Target: RNA methyltransferase TrmH, group 3, from Bacteroidota.

Target sequence: MAYDERVANRIRESLAGHLAGRSLEEKILFQGLAFMVDDKLCVCVRNDVLLCRIGPDEFEAALEKNGVEPMVMNGRTAIGYVYVSPEAYSSQDAFNWWIEKCIGFNQFAKSSKKKK

Starting minibinder sequence: MRRELERAVEEARREVTDPEVRREFEQLVADARREGVPVEIQYYMTMYFLRKVRAGYSPAQLRRVLMFFSFLLETYLAGGDSEEAILDLLKPN

Co-folded model of the target and the binder:
């Protein structure tokens, strides 16, 4: 199993309260479960860790929280993307807060696909 | 570069000690090939992963690397990031 179904259910429940008519699709791809809101990647879960696309404005503040880590590749930081471990989302309020941040950025995210 | 990619994949597969990490790596490679991810992106992702394996990253750290690759590839396929932007994050220097 590439992702924790209980965590996926929590994402589903939290997103349902925030969609406000936007589309939601789930895609199993690259061994995780990706949640697509309005055809844009919003949040992904693999095992019990969230990969949250929160954008550059919230990035530094998010990193101050316990259980939140950036991805650093070759001395460069992937700005706007954070790994969120269970200790950072254990309460329902904390979990909803993360989903709200993902949804808040999602409306500004680009969703263009390459066309053939 | 496809031959270089295949050699790097074989080296990474062989050097990973955790069987679940190895399975997840192999599945990511297979998915990237099936989805038509450019060979150059696949190569630099594999080389990055291999360097972390050789640096002694724990299974949890390696799984986080694989999860971020999954996220980057999904964003690429959805048209959110360009091939050049992804390569810039992955290439050494």
């Amino acid at each position: 199993m590439a992702y924790d179904e209980r965590v996926a259910n929590r994402i589903r429940e939290s997103l349902a309260g925030h969609l406000a008519g936007r589309s939601l699709e789930e895609k199993i791809l690259f061994q995780g479960l990706a949640f697509m809101v309005d055809d844009k990647l919003c949040v992904c879960v693999r095992n019990d860790v969230l990969l949250c696309r929160i954008g550059p404005d919230e990035f530094e503040a998010a990193l101050e929280k316990n259980g939140v880590e950036p991805m650093v590749m070759n001395g460069r930081t992937a700005i706007g993307y954070v790994y969120v471990s269970p200790e950072a989302y254990s309460s329902q309020d904390a979990f909803n807060w993360w989903i709200e941040k993902c949804i808040g950025f999602n409306q500004f995210a680009k969703s263009s696909k390459k066309k053939k | 570069m496809r031959r270089e990619l295949e050699r790097a994949v074989e080296e990474a597969r062989r050097e990973v000690t955790d069987p679940e990490v190895r399975r997840e790596f192999e599945q990511l490679v297979a998915d990237a090939r099936r989805e038509g991810v450019p060979v150059e992106i696949q190569y630099y992702m594999t080389m990055y992963f291999l360097r972390k394996v050789r640096a002694g990253y724990s299974p949890a750290q390696l799984r986080r690397v694989l999860m971020f690759f999954s996220f980057l590839l999904e964003t690429y396929l959805a048209g959110g990031d360009s091939e050049e932007a992804i390569l810039d994050l992955l290439k050494p220097n």

All structures here are predicted, and every binding outcome is computed from them rather than measured.

## F68R

The first mutant carries F68R, in helix 4 of the binder, and scores level with the starting sequence. The phenylalanine lies against target M71, M73 and Y83, whereas the arginine retains only Y83. Losing the methionine contacts has no clear cost, which suggests that the ring contributes little here. The starting design remains the parent sequence, the best so far and the basis for the next mutant.

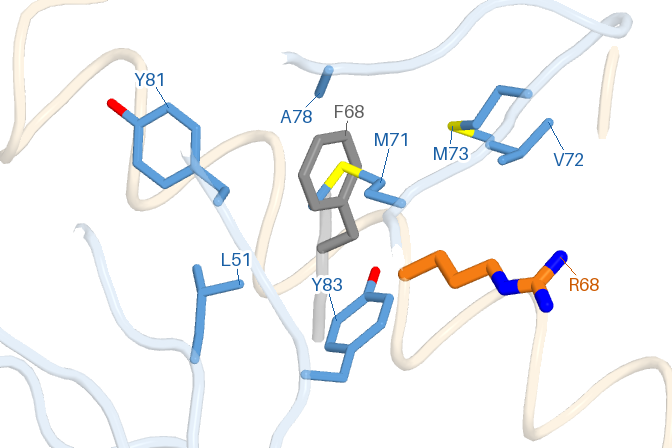
F68R, with the old side chain in gray, the new one in orange, and target residues including M71, M73 and Y83 in blue. Dashes in these pictures mark polar contacts in a single prediction; the discussion ignores those that don't recur across predictions.

## F25M

With F25M in helix 2, predicted affinity is essentially unchanged. Neither the aromatic ring nor the more flexible methionine makes a consistent contact with the target. Elsewhere, binder S70 loses its contact with target F30, with no evident penalty. The change is not carried forward.

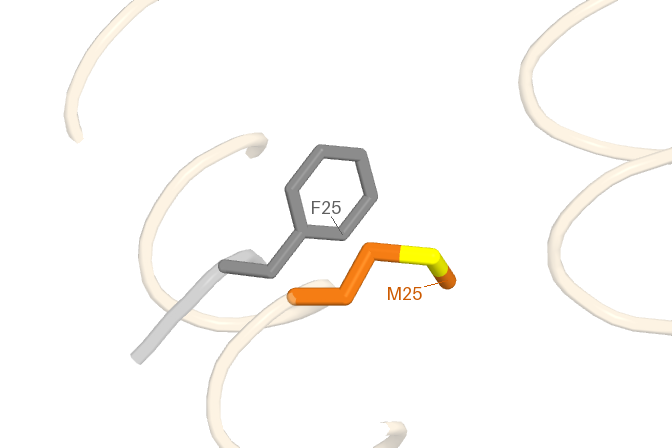
F25M, with no target residue near enough to be shown.

## P92Q

P92Q, in the loop at the binder's C-terminus, scores below the parent sequence. The proline only grazes target N74, and the mutant cannot be placed on the target with confidence, so the contacts do not explain the loss. One possibility is that proline's restricted backbone steadies neighbouring binder L90 and K91, whose main chain hydrogen bonds to the target. Proline stays.

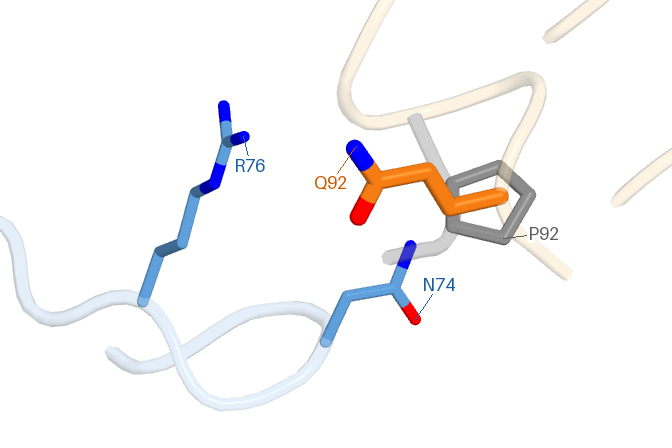
P92Q beside target N74 and R76.

## A12V, E26D, S82K and D88Y

This mutant combines A12V in helix 1, E26D in helix 2, S82K in a loop and D88Y in helix 5, and it scores about the same as the parent sequence. The first three positions have no lasting contact with the target before or after. At binder position 88, the backbone hydrogen bond to target R76 survives, and the tyrosine also rests against that arginine. Meanwhile, binder F68 loses touch with target M73. The changes could be individually neutral or could offset one another, and none is kept.

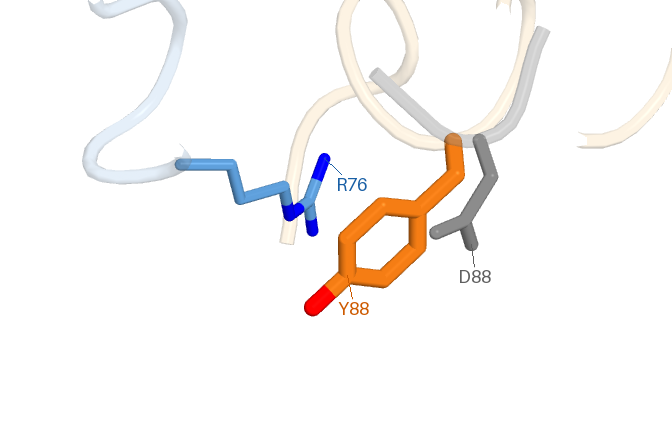
D88Y next to target R76.

## L73W

Predicted affinity is lower with L73W in helix 4. The leucine sits against target F30, as do binder L28, D31, S70 and L77. The tryptophan mutant has no reliable modelled placement, so its contacts are unknown. A bulky indole may be hard to fit among the side chains already surrounding that ring. The parent sequence keeps its leucine.

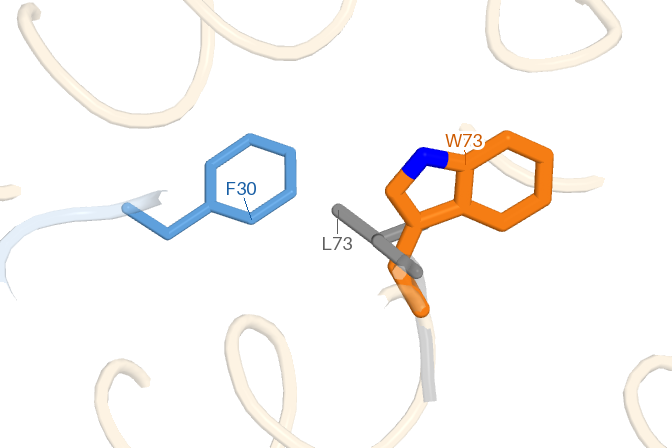
L73W and target F30.

## M67N

The modelled interface deteriorates with M67N, also in helix 4. Methionine makes a nonpolar contact with V49 on a target strand, while the prediction for the asparagine mutant is too uncertain to assign contacts. Asparagine is shorter, polar and less favourable in a helix, so it is plausibly a poor substitute beside a valine. The change is dropped.

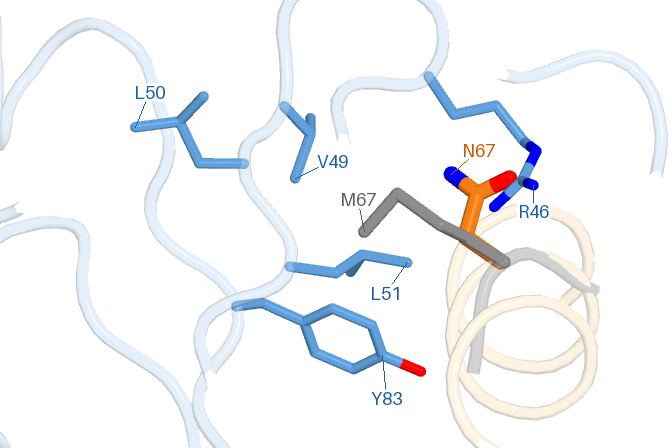
M67N near target R46, V49, L51 and Y83.

## E74I

E74I, in helix 4, scores far above the parent sequence. The glutamate contacts only target L29, whereas the isoleucine reaches L29, F30, L41 and C44. This patch is hydrophobic, so the gain probably comes from filling it with a branched hydrocarbon and no longer having to bury a charge there.

Other contacts adjust too: binder V37 meets target F30, binder S70 meets target R46, and the backbone of binder G79 hydrogen bonds to target R53. Binder F68 loses target M73. The E74I mutant becomes the parent sequence.

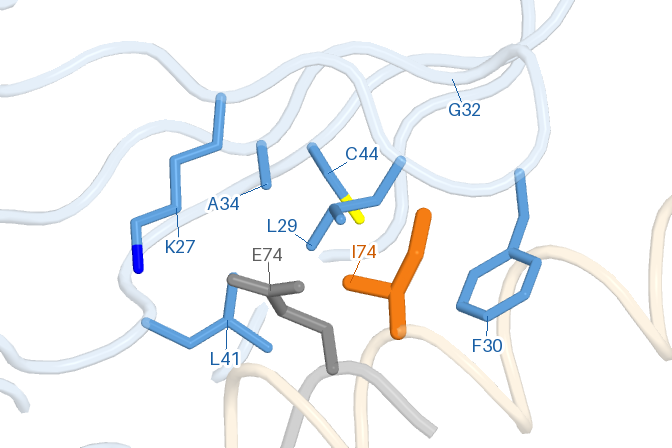
E74I among target L29, F30, L41 and C44.

## R51F

R51F in helix 3 leaves predicted affinity about where it is. The arginine only brushes target N74, and the phenylalanine finds no regular partner on the target. A new hydrophobic side chain seems to offer little when it has no target surface to cover. The parent sequence stands.

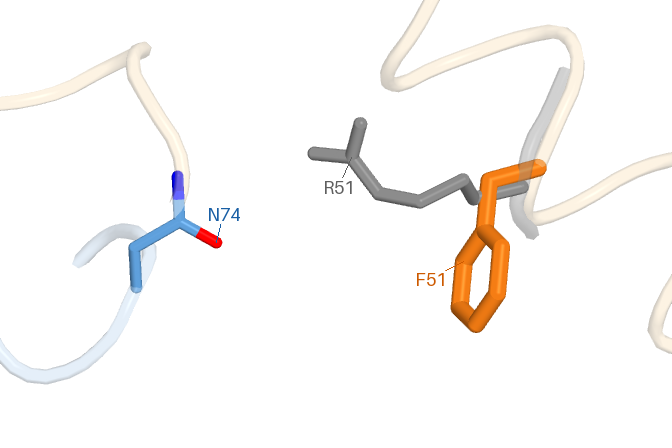
R51F with target N74.

## A78P

Introducing A78P near the end of helix 4 makes predicted affinity much lower. In the parent sequence, the alanine's methyl group sits against target M36 and L41. Proline loses both and touches target K115 instead. Its neighbours also rearrange: binder T75 contacts target L41, binder L77 contacts target L29, and binder G79 forms a main-chain hydrogen bond with the backbone of target L41.

Proline lacks the amide hydrogen used in helical hydrogen bonding, so it may distort this turn as well as give up a snug nonpolar fit. Alanine is retained.

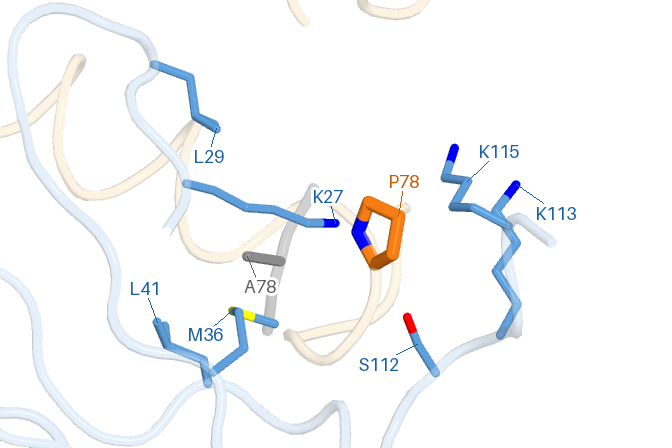
A78P with target residues including L29, M36, L41 and K115.

## L89N

The helix 5 mutant L89N scores below the parent sequence. Both residues hydrogen bond to target N74 through their backbone, but only leucine also lies against target R76 and A78. Binder F68 regains target M73, without making up the difference. The likely cost is the loss of nonpolar side-chain contact along this target loop, and the change is discarded.

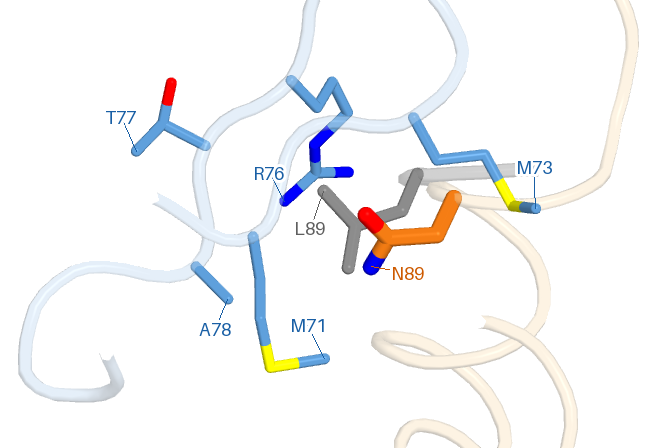
L89N alongside target M73, R76, T77 and A78.

## F71I

With F71I in helix 4, the modelled interface deteriorates sharply. In the parent sequence, the phenylalanine spreads across the target's strands, touching C44, V45, R46, V49, L51 and Y83. Isoleucine keeps target L51 and Y83 and adds target M71, but loses the rest. Hydrophobicity alone appears insufficient, as the shorter, branched side chain does not cover the surface that the flat ring does. The mutant is set aside.

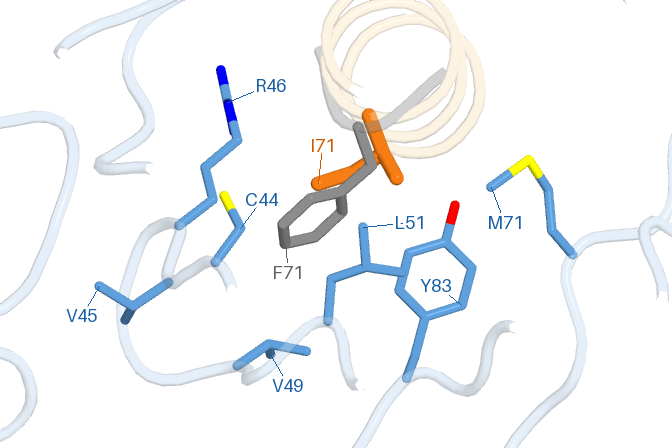
F71I facing target C44, V45, R46, V49, L51, M71 and Y83.

## D88Q

D88Q, in helix 5, makes no appreciable difference to predicted affinity. Glutamine preserves the backbone hydrogen bond to target R76, and the backbone of binder L77 gains one to target S112. Because the bond at position 88 uses the main chain, it plausibly tolerates different side chains, in keeping with the earlier mutant containing D88Y. The parent sequence is unchanged.

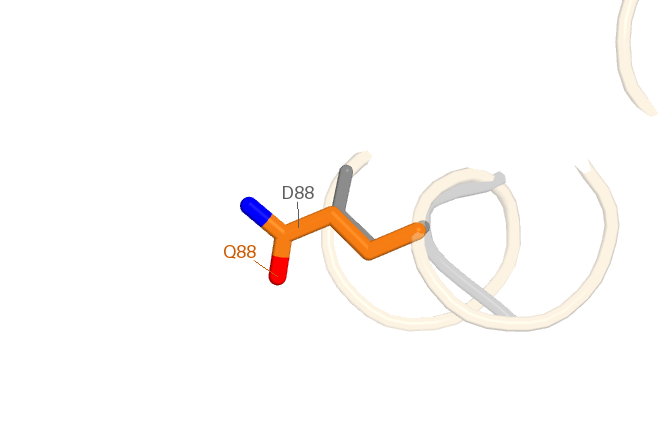
D88Q, with no target residue within drawing distance.

## Q27N

The Q27N mutant, altered in helix 2, scores on a par with the parent sequence. Glutamine rests against target Q31, and asparagine, one methylene shorter, hardly reaches it. Binder D31 picks up a hydrogen bond to the same target residue. Either this bond compensates or the original contact matters little. Q27N is not adopted.

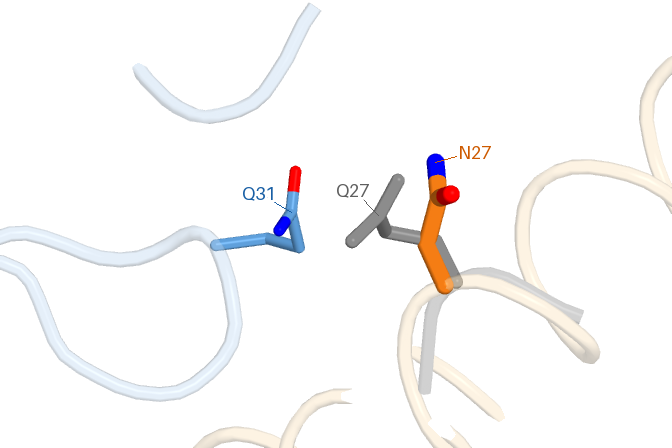
Q27N beside target Q31.

## G79W

G79W, at the end of helix 4, scores far below the parent sequence. Glycine's backbone hydrogen bond to target R53 disappears. The tryptophan instead bonds to the backbone of target L41 and presses against target L41, L51, R53 and Y81. Target Y81 also gains a hydrogen bond from binder D81 and loses its contact with binder T75.

The added contacts do not account for so large a drop. The indole may crowd a close approach between the proteins, or the helix end may need a backbone shape that glycine adopts most easily. Glycine stays.

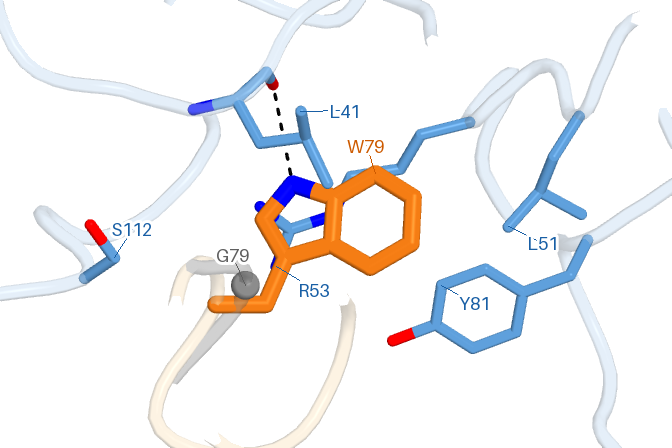
G79W among target L41, L51, R53, Y81 and S112.

## F71D

Predicted affinity is far lower with F71D in helix 4. In place of the ring's broad contact with the strands, aspartate forms a salt bridge with target R46, hydrogen bonds to target Y83 and touches target M71, M73 and Y83.

The binder also shifts on the target. Binder Q27 leaves target Q31, and binder E35 and V37 leave target F30. Binder D31 and R34 now bond to the backbone of target F30 and I28 respectively, and binder E35 pairs with target K27. These polar contacts apparently cannot repay the loss of the ring and the cost of a charge on a largely nonpolar surface. The change is rejected.

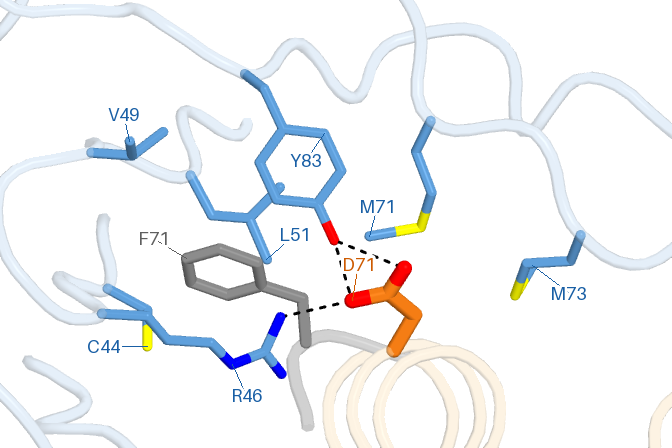
F71D with target residues including R46, M71, M73 and Y83.

## F71T

F71T, at the same helix 4 position, scores below the parent sequence. Of the ring's partners, threonine keeps only target Y83, to which it also hydrogen bonds. Binder M67 moves from target V49 to Y83, binder E35 gains target L29, and the backbone of binder G80 bonds to target S112. Reduced coverage of the strands is again the likely cause, though the contacts do not explain why threonine costs less than isoleucine. Phenylalanine remains.

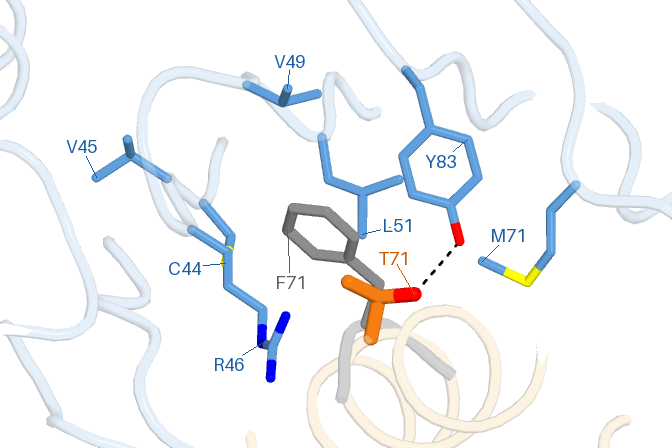
F71T opposite target C44, R46, V49, L51 and Y83.

## D81E

With D81E, in the loop after helix 4, the modelled interface improves. Aspartate makes only glancing contact with target Y81 and K113. Glutamate forms salt bridges with target R53 and K110, and both hydrogen bonds to and lies against target Y81. The charge is the same, so the extra methylene probably supplies the reach needed to engage these partners. Binder S70 loses its contact with target R46. D81E joins E74I in the parent sequence.

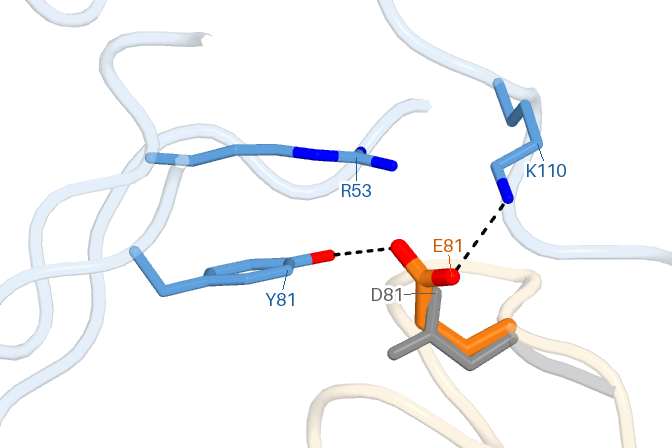
D81E with target R53, Y81 and K110.

## F71Q

The helix 4 change F71Q gives a much lower predicted affinity. Glutamine hydrogen bonds to target Y83 and touches target M71 and M73, but gives up the ring's packing across the strands. The binder shifts much as it does with F71D: its Q27, E35 and V37 lose their packing against target Q31 or F30, while its D31, R34 and E35 make polar contacts with target F30, I28 and K27. Since glutamine is neutral, this shift does not seem to require a charge at position 71. The parent sequence is kept.

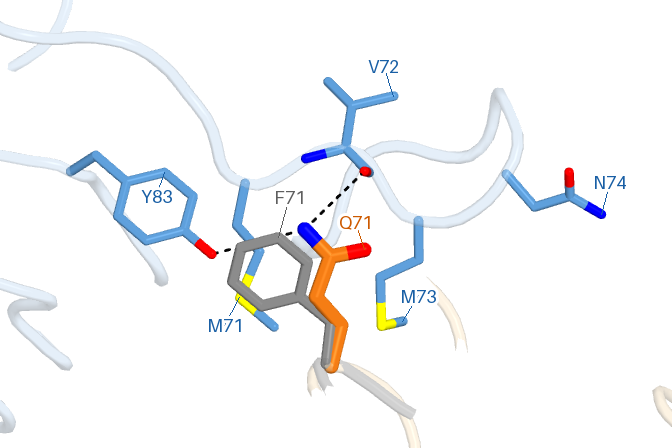
F71Q near target M71, M73 and Y83, with the old binder superimposed on the new pose.

## F68E, F69L, D88Y and K91R

This mutant carries F68E and F69L in helix 4, D88Y in helix 5 and K91R in the C-terminal loop, and its predicted affinity is higher. Each position keeps its partners: binder E68 touches target Y83, binder L69 touches target M73, and the backbone of binder R91 bonds to target N74 and R76. Binder Y88 retains the backbone bond to target R76 and adds packing against it, while binder S70 regains target R46.

An aromatic ring against arginine is often favourable, but the earlier combination containing D88Y shows no gain, and no single change can be credited here. All four are carried forward.

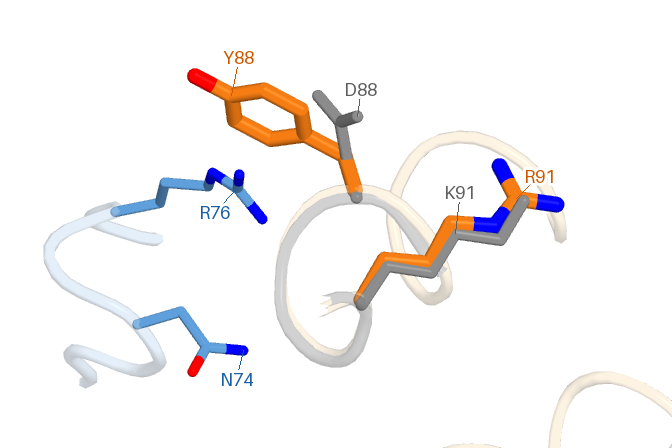
K91R and D88Y beside target N74 and R76.

## Final sequence

The best design overall carries F68E, F69L, E74I, D81E, D88Y and K91R. It scores far above the starting sequence, and its interface is predicted with confidence.

Final minibinder sequence: MRRELERAVEEARREVTDPEVRREFEQLVADARREGVPVEIQYYMTMYFLRKVRAGYSPAQLRRVLMELSFLLITYLAGGESEEAILYLLRPN

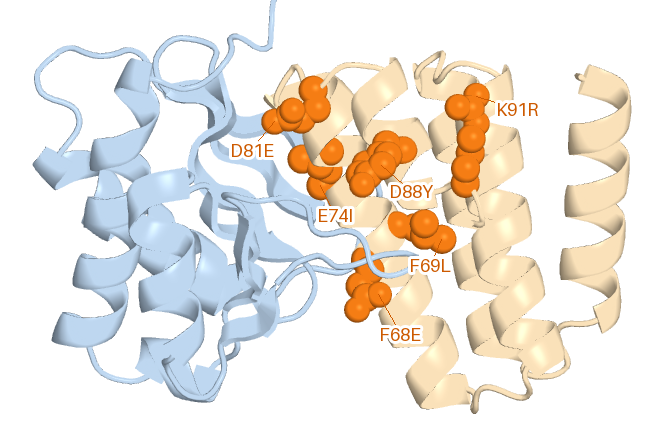
The whole final complex, with the target in pale blue, the binder in pale orange and the side chains that differ from the start as orange spheres.

## What the predictions favour

The predictions favour a closely fitted nonpolar face on binder helix 4. Position 71 does best with phenylalanine spanning the target's strands, ahead of isoleucine, threonine, aspartate and glutamine. Position 74 prefers a hydrophobic isoleucine to glutamate beside target L29, L41 and C44. Around them, the models favour binder M67 against target V49, binder L73 against target F30, and the small binder residues A78 and G79 where the helix end approaches target M36, L41 and R53.

Beyond that helix, binder position 81 benefits from an acidic side chain long enough to reach target R53 and K110. Binder residues 88 to 91 hold target N74 and R76 through backbone hydrogen bonds, with leucine preferred to asparagine at 89 and proline to glutamine at the adjacent 92. Binder positions 25, 27, 51, 68 and 88 tolerate the substitutions tried.

The changes to avoid, on these predictions, are removing the ring at binder position 71, putting short polar side chains at 67 or 89, adding tryptophan's bulk at 73 or 79, and placing proline at 78. Extra contacts alone do not ensure higher predicted affinity, which appears to depend on matching each side chain's size, shape and polarity to the surface it meets.